# Designing a minibinder against the cell wall hydrolase CwlJ

The target, CwlJ from Bacillus subtilis: MAVVRATSADVDLMARLLRAEAEGEGKQGMLLVGNVGINRLRANCSDFKGLRTIRQMIYQPHAFEAVTHGYFYQRARDSERALARRSINGERRWPAKFSLWYFRPQGDCPAQWYNQPFVARFKSHCFYQPTAETCENVYNTF

The starting design, an 88-residue minibinder: MGDDFGAMSLDQIEARYNEVEEQADDPLTAGELRRSIRTVERMIRAVRARIEASRGRARTEAQEAEREQAIRFLANLREFAAELRARQ

The predicted pose of the binder on its target:
């Protein structure tokens, strides 16, 4: 059952995001990106306050570099659509369970992202979750 | 036999955990499920022992961050073990 409102077009848009952001990180990597995106939408705090739709979450300025490149606008596969549906249904995975940020460094993962704690690395991506001061709500949206 | 998690780094245990979680995406036989539960329980023991071994010691900023990472990962391992046990 979906944990956020989603049309079939939203599922497609999400699938294109997962592919463009993380197809090189495999099924698990794409699920982690989806988890972060859904966390941002549901937690509705910090930099993500006011997000109400999947489309707004994906197109939020500076949120995902992928939306600025042509690859994002190509059709996603059925397999990526299935992963998008799992994320929209609220599936959560370590290290993205409570993460609001990730990025791909050139080297080691920094210990903090704007003073937000590092969770763990998955392949090329470093994941960060908020302090309670920044966003306690992400920890209450199980 | 299985991996010796006590001899592995935290990152290596996490990598092995990701493999177990991915395998559990698909239906498991009863034998596979039991083996997965046992593997996660061994990870729990190893991560908990690491956290305990650092108790009460002066720690650098990096060591404190690693200890916090281990604590968060331990909570995740316990949730996953509970999920697997519920499938039995």
């Amino acid at each position: 059952m979906a944990v956020v409102r989603a049309t079939s077009a939203d599922v497609d848009l999400m699938a294109r995001l997962l592919r463009a952001e993380a197809e090189g990180e495999g099924k698990q990597g794409m699920l982690l990106v989806g988890n972060v995106g859904i966390n941002r939408l549901r937690a509705n705090c910090s930099d993500f306050k006011g997000l109400r739709t999947i489309r707004q979450m994906i197109y939020q300025p500076h949120a995902f570099e992928a939306v600025t490149h042509g690859y994002f606008y190509q059709r996603a596969r059925d397999s990526e659509r299935a992963l998008a549906r799992r994320s929209i249904n609220g599936e959560r995975r370590w290290p993205a369970k409570f993460s609001l940020w990730y990025f791909r460094p050139q080297g080691d993962c920094p210990a903090q992202w704007y003073n937000q704690p590092f969770v763990a690395r998955f392949k090329s991506h470093c994941f960060y979750q908020p302090t309670a001061e920044t966003c306690e709500n992400v920890y209450n949206t199980f | 036999m299985g991996d010796d998690f006590g001899a592995m780094s935290l990152d290596q245990i996490e990598a092995r955990y990701n493999e177990v979680e991915e395998q559990a995406d698909d239906p498991l036989t009863a034998g596979e499920l039991r083996r997965s539960i046992r593997t996660v329980e061994r990870m729990i023991r190893a991560v908990r022992a690491r956290i305990e071994a650092s108790r009460g010691r002066a720690r650098t900023e990096a060591q404190e961050a690693e200890r916090e990472q281990a604590i968060r990962f331990l909570a995740n391992l316990r949730e996953f073990a509970a999920e697997l046990r519920a499938r039995q």

The site on CwlJ mixes aromatic and charged surfaces. Trp94 sits in a loop with Glu91, Arg93 and Lys97. A stretch of loop and strand from Pro117 to Lys123 offers the rings of Phe118 and Phe122, along with backbone groups available for hydrogen bonding. Gln129 lies in another loop, and helices supply Lys27, Gln28 and Arg86.

The binder meets this site with its first and third helices. Its Tyr17, Arg72, Phe73 and Asn76 gather around the target's Trp94, while its Asp25 forms salt bridges with the target's Lys27, Arg86 and Arg93.

Each design below is made from, and compared with, the current lead, meaning the best design so far. All structures and outcomes are computed, and none has been confirmed by experiment.

1. Aspartate 26 to asparagine in a binder loop comes together with glutamate 61 to proline in helix 3. The design is predicted to bind much more weakly than the start. Neither original residue holds a steady contact with CwlJ, yet the binder can no longer be placed reliably. Proline can disrupt a helix and asparagine removes a charge, but the contacts do not explain the result.

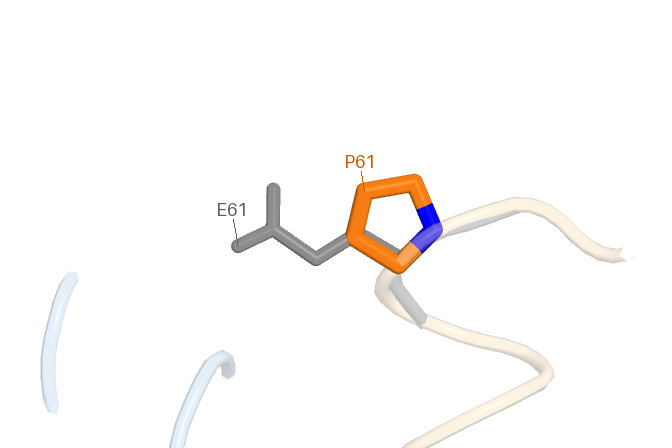
Glutamate 61 to proline, with the old binder overlaid on the new pose and no target residue near enough to draw; close-ups show old side chains in gray, new ones in orange and target residues in blue. Throughout, dashed lines are the polar contacts of just the one model drawn; the text follows the consensus of the predictions, so the two can differ.

2. With glutamate 22 to tyrosine in helix 1 and asparagine 76 to serine in helix 3, the binder is predicted to bind far more weakly. Glu22 only grazes the target's Lys27, whereas Asn76 rests on the target's Trp94 and hydrogen bonds to its Lys97. Serine may be too short to do both jobs, but the new pose is uncertain and either replacement could be responsible.

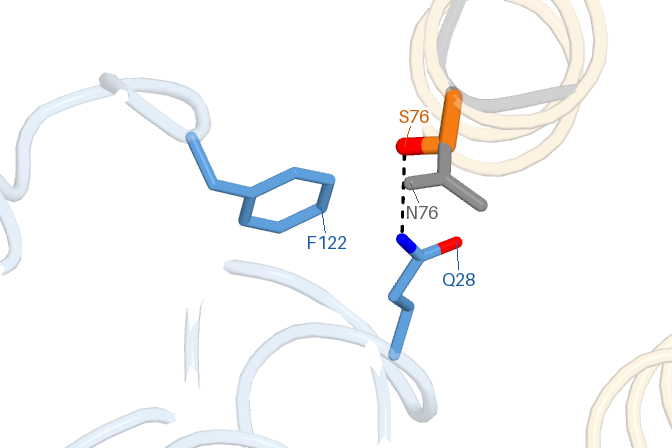
Asparagine 76 to serine, with the old binder overlaid on the new pose and target residues Gln28 and Phe122 drawn.

3. A single replacement in helix 3, phenylalanine 73 to tyrosine, gives a design predicted to bind much more weakly. Phe73 lies against the target's Trp94, and with tyrosine no dependable arrangement of the complex emerges. The only addition is a hydroxyl group, which suggests that extra length or polarity is hard to accommodate here.

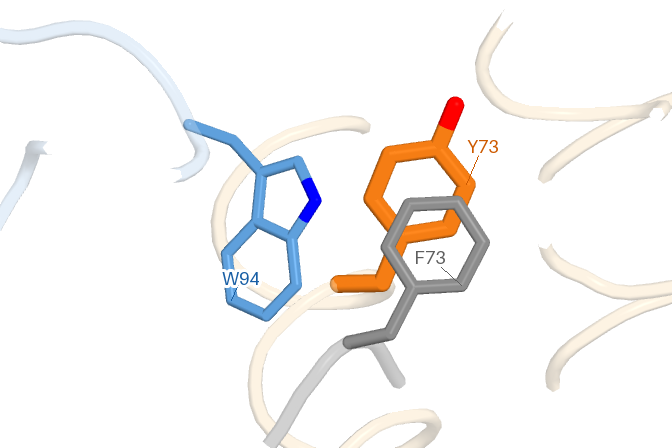
Phenylalanine 73 to tyrosine beside the target's Trp94.

4. Helix 3 takes glutamine 69 to tyrosine and glutamate 79 to aspartate, and the result is predicted to bind far more weakly. In the lead, Gln69 leans on the target's Phe118 and Glu79 forms a salt bridge with its Lys97. Tyrosine adds bulk and aspartate shortens the reach of the charge. Either might hurt, but the modelled complex is too uncertain to say.

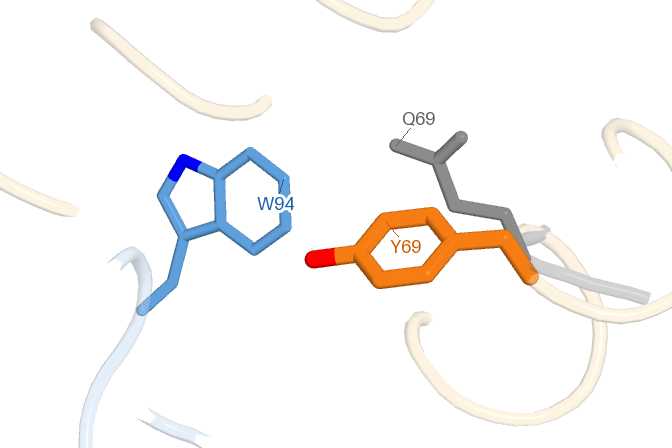
Glutamine 69 to tyrosine, with the old binder overlaid on the new pose and the target's Trp94 drawn.

5. Changing glutamate 14 to glutamine in helix 1 yields a binder predicted to bind much more tightly, and it becomes the current lead. Glu14 brushes the target's Trp94 and Ala120, and Gln14 extends that light contact to Val119 and Arg121. Elsewhere, binder Asp26 gains a salt bridge with target Lys27, and binder Gln69 a hydrogen bond to the backbone of target Val119. Glutamate and glutamine are nearly the same size, so the likely benefit is removing a negative charge that has no close partner.

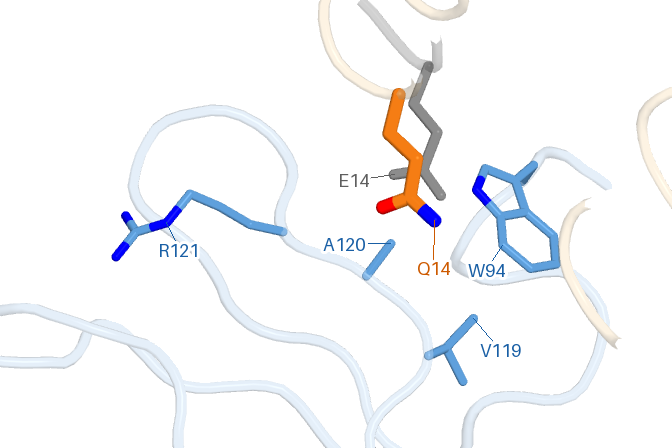
Glutamate 14 to glutamine among target residues Trp94, Val119, Ala120 and Arg121.

6. The same replacement farther along helix 1, glutamate 21 to glutamine, leaves predicted binding about the same and is not kept. Glu21 hydrogen bonds to the target's Gln28, while Gln21 rests on its Arg93. The binder's Glu22 and Asp25 pick up packing against target Gln28 and Lys27, respectively, but Gln69 loses its backbone hydrogen bond. These shifts may simply offset one another.

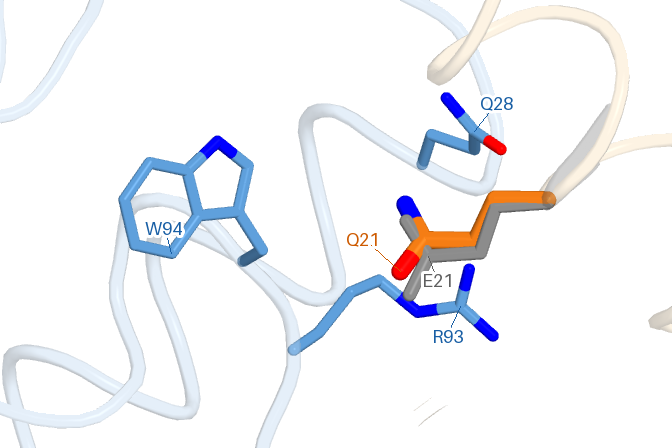
Glutamate 21 to glutamine with target residues Gln28, Arg93 and Trp94.

7. Glutamate 61 to proline is paired with glutamine 69 to arginine, both in helix 3. This design is predicted to bind slightly more tightly, and both replacements carry forward. Pro61 has no steady target contact. Arg69 stays against the target's Phe118 without the hydrogen bond to the Val119 backbone, and binder Arg72 now reaches target Gln129. Neither replacement can claim the small gain alone, but Pro61, also present in design 1, is evidently tolerated here.

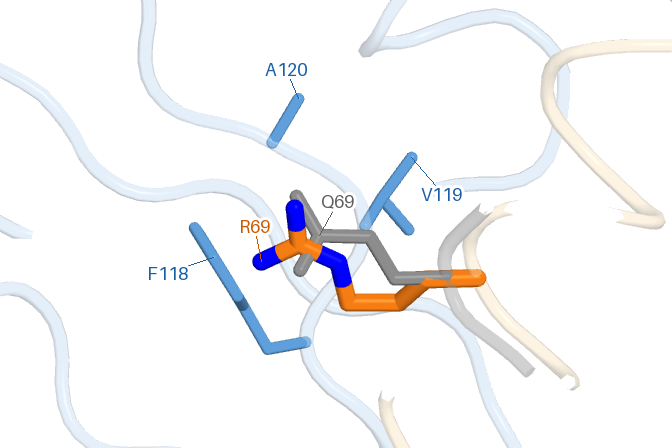
Glutamine 69 to arginine near target residues Phe118, Val119 and Ala120.

8. A design with glutamate 21 to serine in helix 1 and asparagine 76 to tyrosine in helix 3 is predicted to bind more weakly. Ser21 exchanges glancing contacts for a hydrogen bond to the target's Arg93. Tyr76 lies against the target's Trp94 and Lys97 but lacks asparagine's hydrogen bond to that lysine. This loss may outweigh the gains, which also include a bond from binder Asn18 to the backbone of target Arg121 and a salt bridge from binder Glu22 to target Lys123.

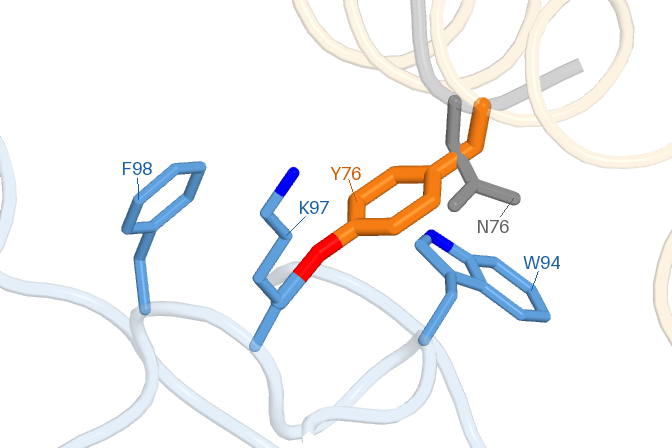
Asparagine 76 to tyrosine with target residues Trp94, Lys97 and Phe98.

9. Neighbors in helix 1 change together, tyrosine 17 to phenylalanine and asparagine 18 to alanine. Predicted binding hardly moves, so the lead stands. Phe17 still meets the target's Trp94, and Ala18 still meets its Phe122, with some added packing elsewhere along the helix. The ring at position 17 seems sufficient without its hydroxyl, and a small side chain appears adequate at 18.

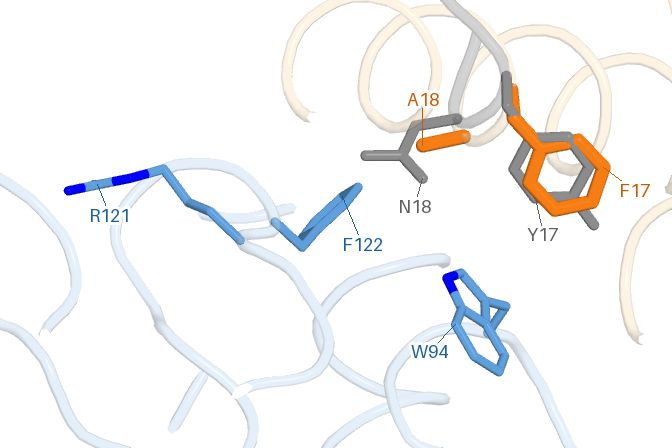
Tyrosine 17 to phenylalanine and asparagine 18 to alanine, with target residues Trp94, Arg121 and Phe122.

10. Helix 3 receives arginine 69 to leucine, asparagine 76 to isoleucine and glutamate 79 to glutamine. The binder is predicted to bind much more weakly, and its position on CwlJ becomes uncertain. In the lead, Arg69 contacts the target's Phe118, while Asn76 and Glu79 both engage its Lys97. Isoleucine's side chain cannot hydrogen bond and glutamine cannot form a salt bridge, so a poorer hold on Lys97 is a plausible cause.

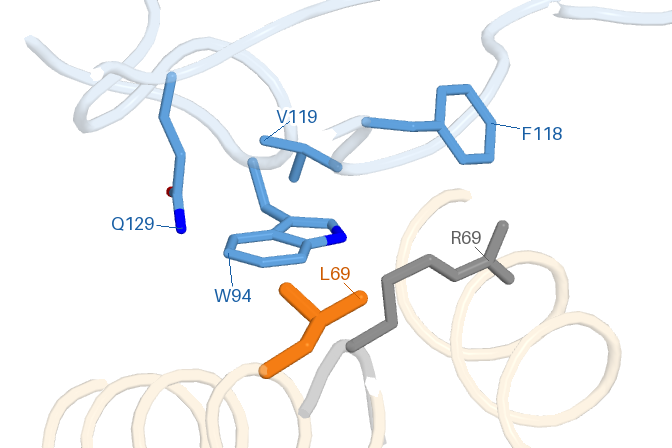
Arginine 69 to leucine with target residues Trp94, Phe118, Val119 and Gln129.

11. Combining glutamine 14 to glutamate with asparagine 18 to arginine in helix 1 produces a design predicted to bind far more weakly. Glu14 presses on the target's Trp94, which Gln14 only skims. Arg18 keeps the contact with target Phe122 and adds a hydrogen bond to the Arg121 backbone. Meanwhile, binder Asp26 loses its salt bridge with target Lys27, and binder Arg72 leaves target Gln129. This largely mirrors design 5 and points to the restored negative charge, though Arg18 may contribute.

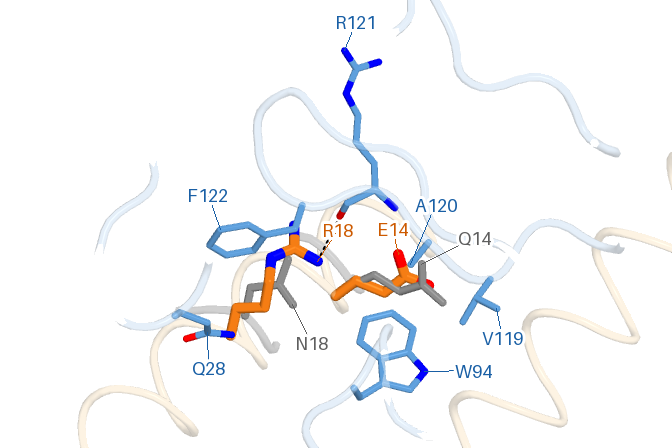
Glutamine 14 to glutamate and asparagine 18 to arginine, with target residues including Trp94, Arg121 and Phe122.

12. This design carries glutamate 21 to tyrosine in helix 1, plus arginine 69 to leucine and phenylalanine 73 to tyrosine in helix 3. It is predicted to bind more weakly. Tyr21 settles against the target's Gln28 and Arg93 and hydrogen bonds to the latter. Leu69 retains target Phe118, and Tyr73 touches target Ala120 as well as Trp94. However, binder Asp25 loses its salt bridge with target Arg93, and binder Asn76 its bond to target Lys97. The new packing may come at the expense of these polar contacts.

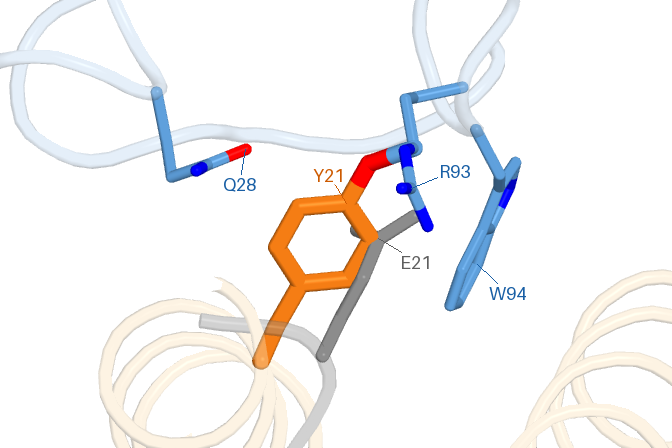
Glutamate 21 to tyrosine with target residues Gln28, Arg93 and Trp94.

13. With asparagine 76 to tyrosine and alanine 86 to arginine, both in helix 3, the binder is predicted to bind much more weakly. Its position 86 makes no steady target contact before or after. Tyr76 again lies on the target's Trp94 and Lys97 without the hydrogen bond, and binder Arg72 loses its contacts with target Gln129 and the Phe118 backbone. Together with design 8, this casts suspicion on Tyr76, although neither design isolates it.

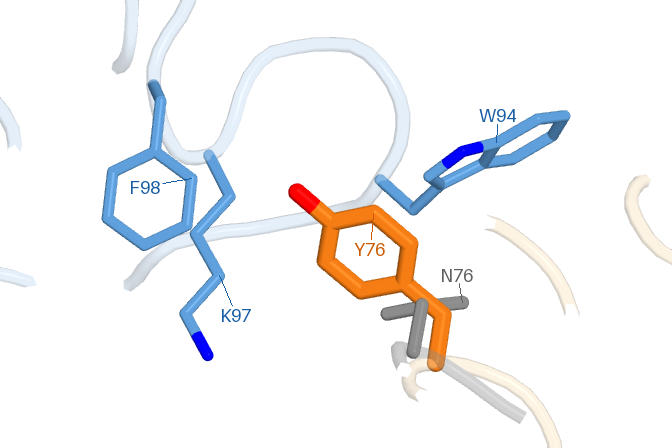
Asparagine 76 to tyrosine beside the target's Trp94, Lys97 and Phe98.

14. Aspartate 3 to glutamate, in the loop at the binder's N-terminus, is predicted to leave binding essentially unchanged and is not adopted. Neither side chain has a lasting contact with CwlJ, and only minor packing shifts appear elsewhere. That is unsurprising for a replacement that preserves charge outside the interface.

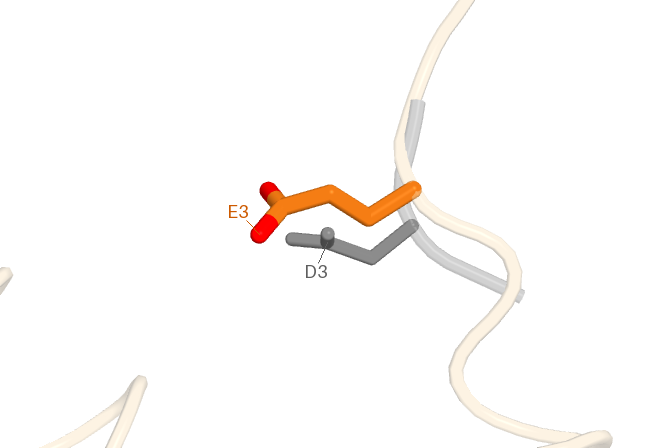
Aspartate 3 to glutamate, with no target residue close enough to draw.

15. Glutamine 14 to asparagine in helix 1 is joined by serine 36 to asparagine and glutamate 52 to arginine in helix 2. The design is predicted to bind more tightly and becomes the current lead with all three replacements. Where Gln14 makes only light contact, Asn14 hydrogen bonds to the target's Trp94 and the backbone of its Arg121. Binder Asn18 also bonds to that backbone, and binder Glu22 pairs with target Lys123. Positions 36 and 52 have no steady target contact before or after, so the shorter amide at 14 is the likeliest explanation, though it is not tested alone.

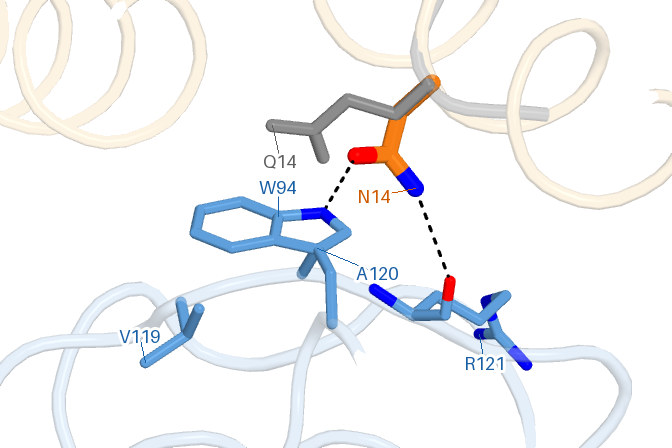
Glutamine 14 to asparagine among target residues Trp94, Val119, Ala120 and Arg121.

16. After asparagine 18 to alanine and glutamate 21 to isoleucine in helix 1, the binder is predicted to bind about as tightly as the lead, which stays. Ala18 keeps the target's Phe122 but gives up the bond to its Arg121 backbone. Ile21 rests on target Gln28 in place of hydrogen bonding to it. Binder Asp25 loses salt bridges with target Lys27 and Arg93, while binder Glu83 gains one with Arg93. That pairing and some new packing may compensate for the losses.

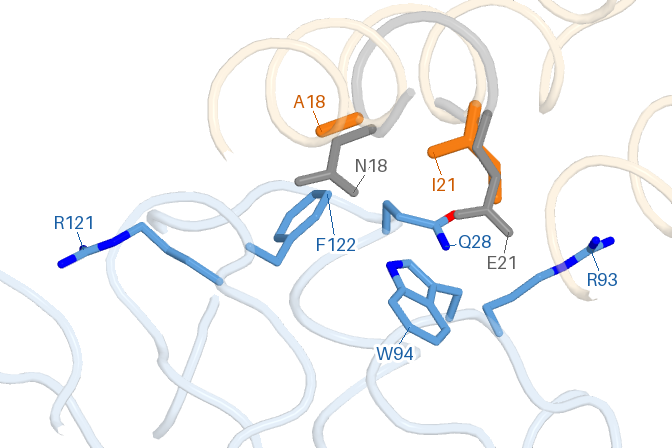
Asparagine 18 to alanine and glutamate 21 to isoleucine, with target residues Gln28, Arg93, Trp94, Arg121 and Phe122.

17. Arginine 72 to threonine in helix 3 makes no clear difference to predicted binding, and the lead is retained. Arg72 touches the target's Trp94 and Gln129 and hydrogen bonds to the backbone of its Phe118. Thr72 keeps only the Trp94 contact, which suggests that arginine's longer reach adds little here.

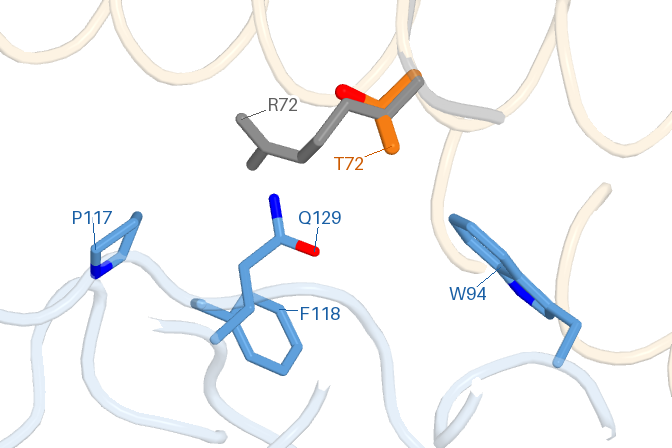
Arginine 72 to threonine with target residues Trp94, Pro117, Phe118 and Gln129.

The best design overall is design 15: MGDDFGAMSLDQINARYNEVEEQADDPLTAGELRRNIRTVERMIRAVRARIRASRGRARTPAQEAERERAIRFLANLREFAAELRARQ

It differs from the start by glutamate 14 to asparagine, serine 36 to asparagine, glutamate 52 to arginine, glutamate 61 to proline and glutamine 69 to arginine. It is predicted to bind much more tightly than the start, and its interface is modelled with confidence.

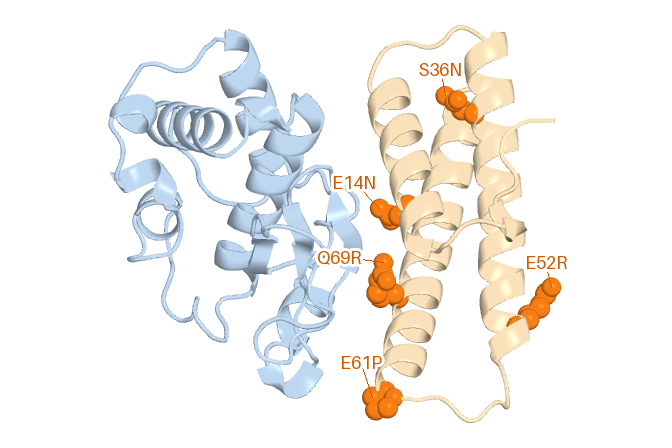
The final complex, with the target in pale blue, the binder in pale orange and side chains that differ from the start as orange spheres.

The predictions favor a binder that surrounds CwlJ's Trp94 and makes polar contacts on either side. The clearest preference is for a neutral amide at binder position 14, with asparagine able to reach both Trp94 and the Arg121 backbone on the target. Phenylalanine is favored at binder position 73, while either tyrosine or phenylalanine serves at 17.

The favored designs also keep Asn76 and Glu79 as partners for the target's Lys97. Every design altering either is predicted to bind more weakly, although always with other replacements present. The binder's acidic Glu22, Asp25 and Asp26 complement the target's lysines and arginines, but their individual value is untested. Positions 18, 21 and 72 accept some variety, and arginine suits position 69 against the target's Phe118.

The choices to avoid, on these predictions, are a negative charge at position 14, tyrosine at 73, and replacements at 76 or 79 that give up the polar contacts with the target's Lys97, even when they offer more packing in return.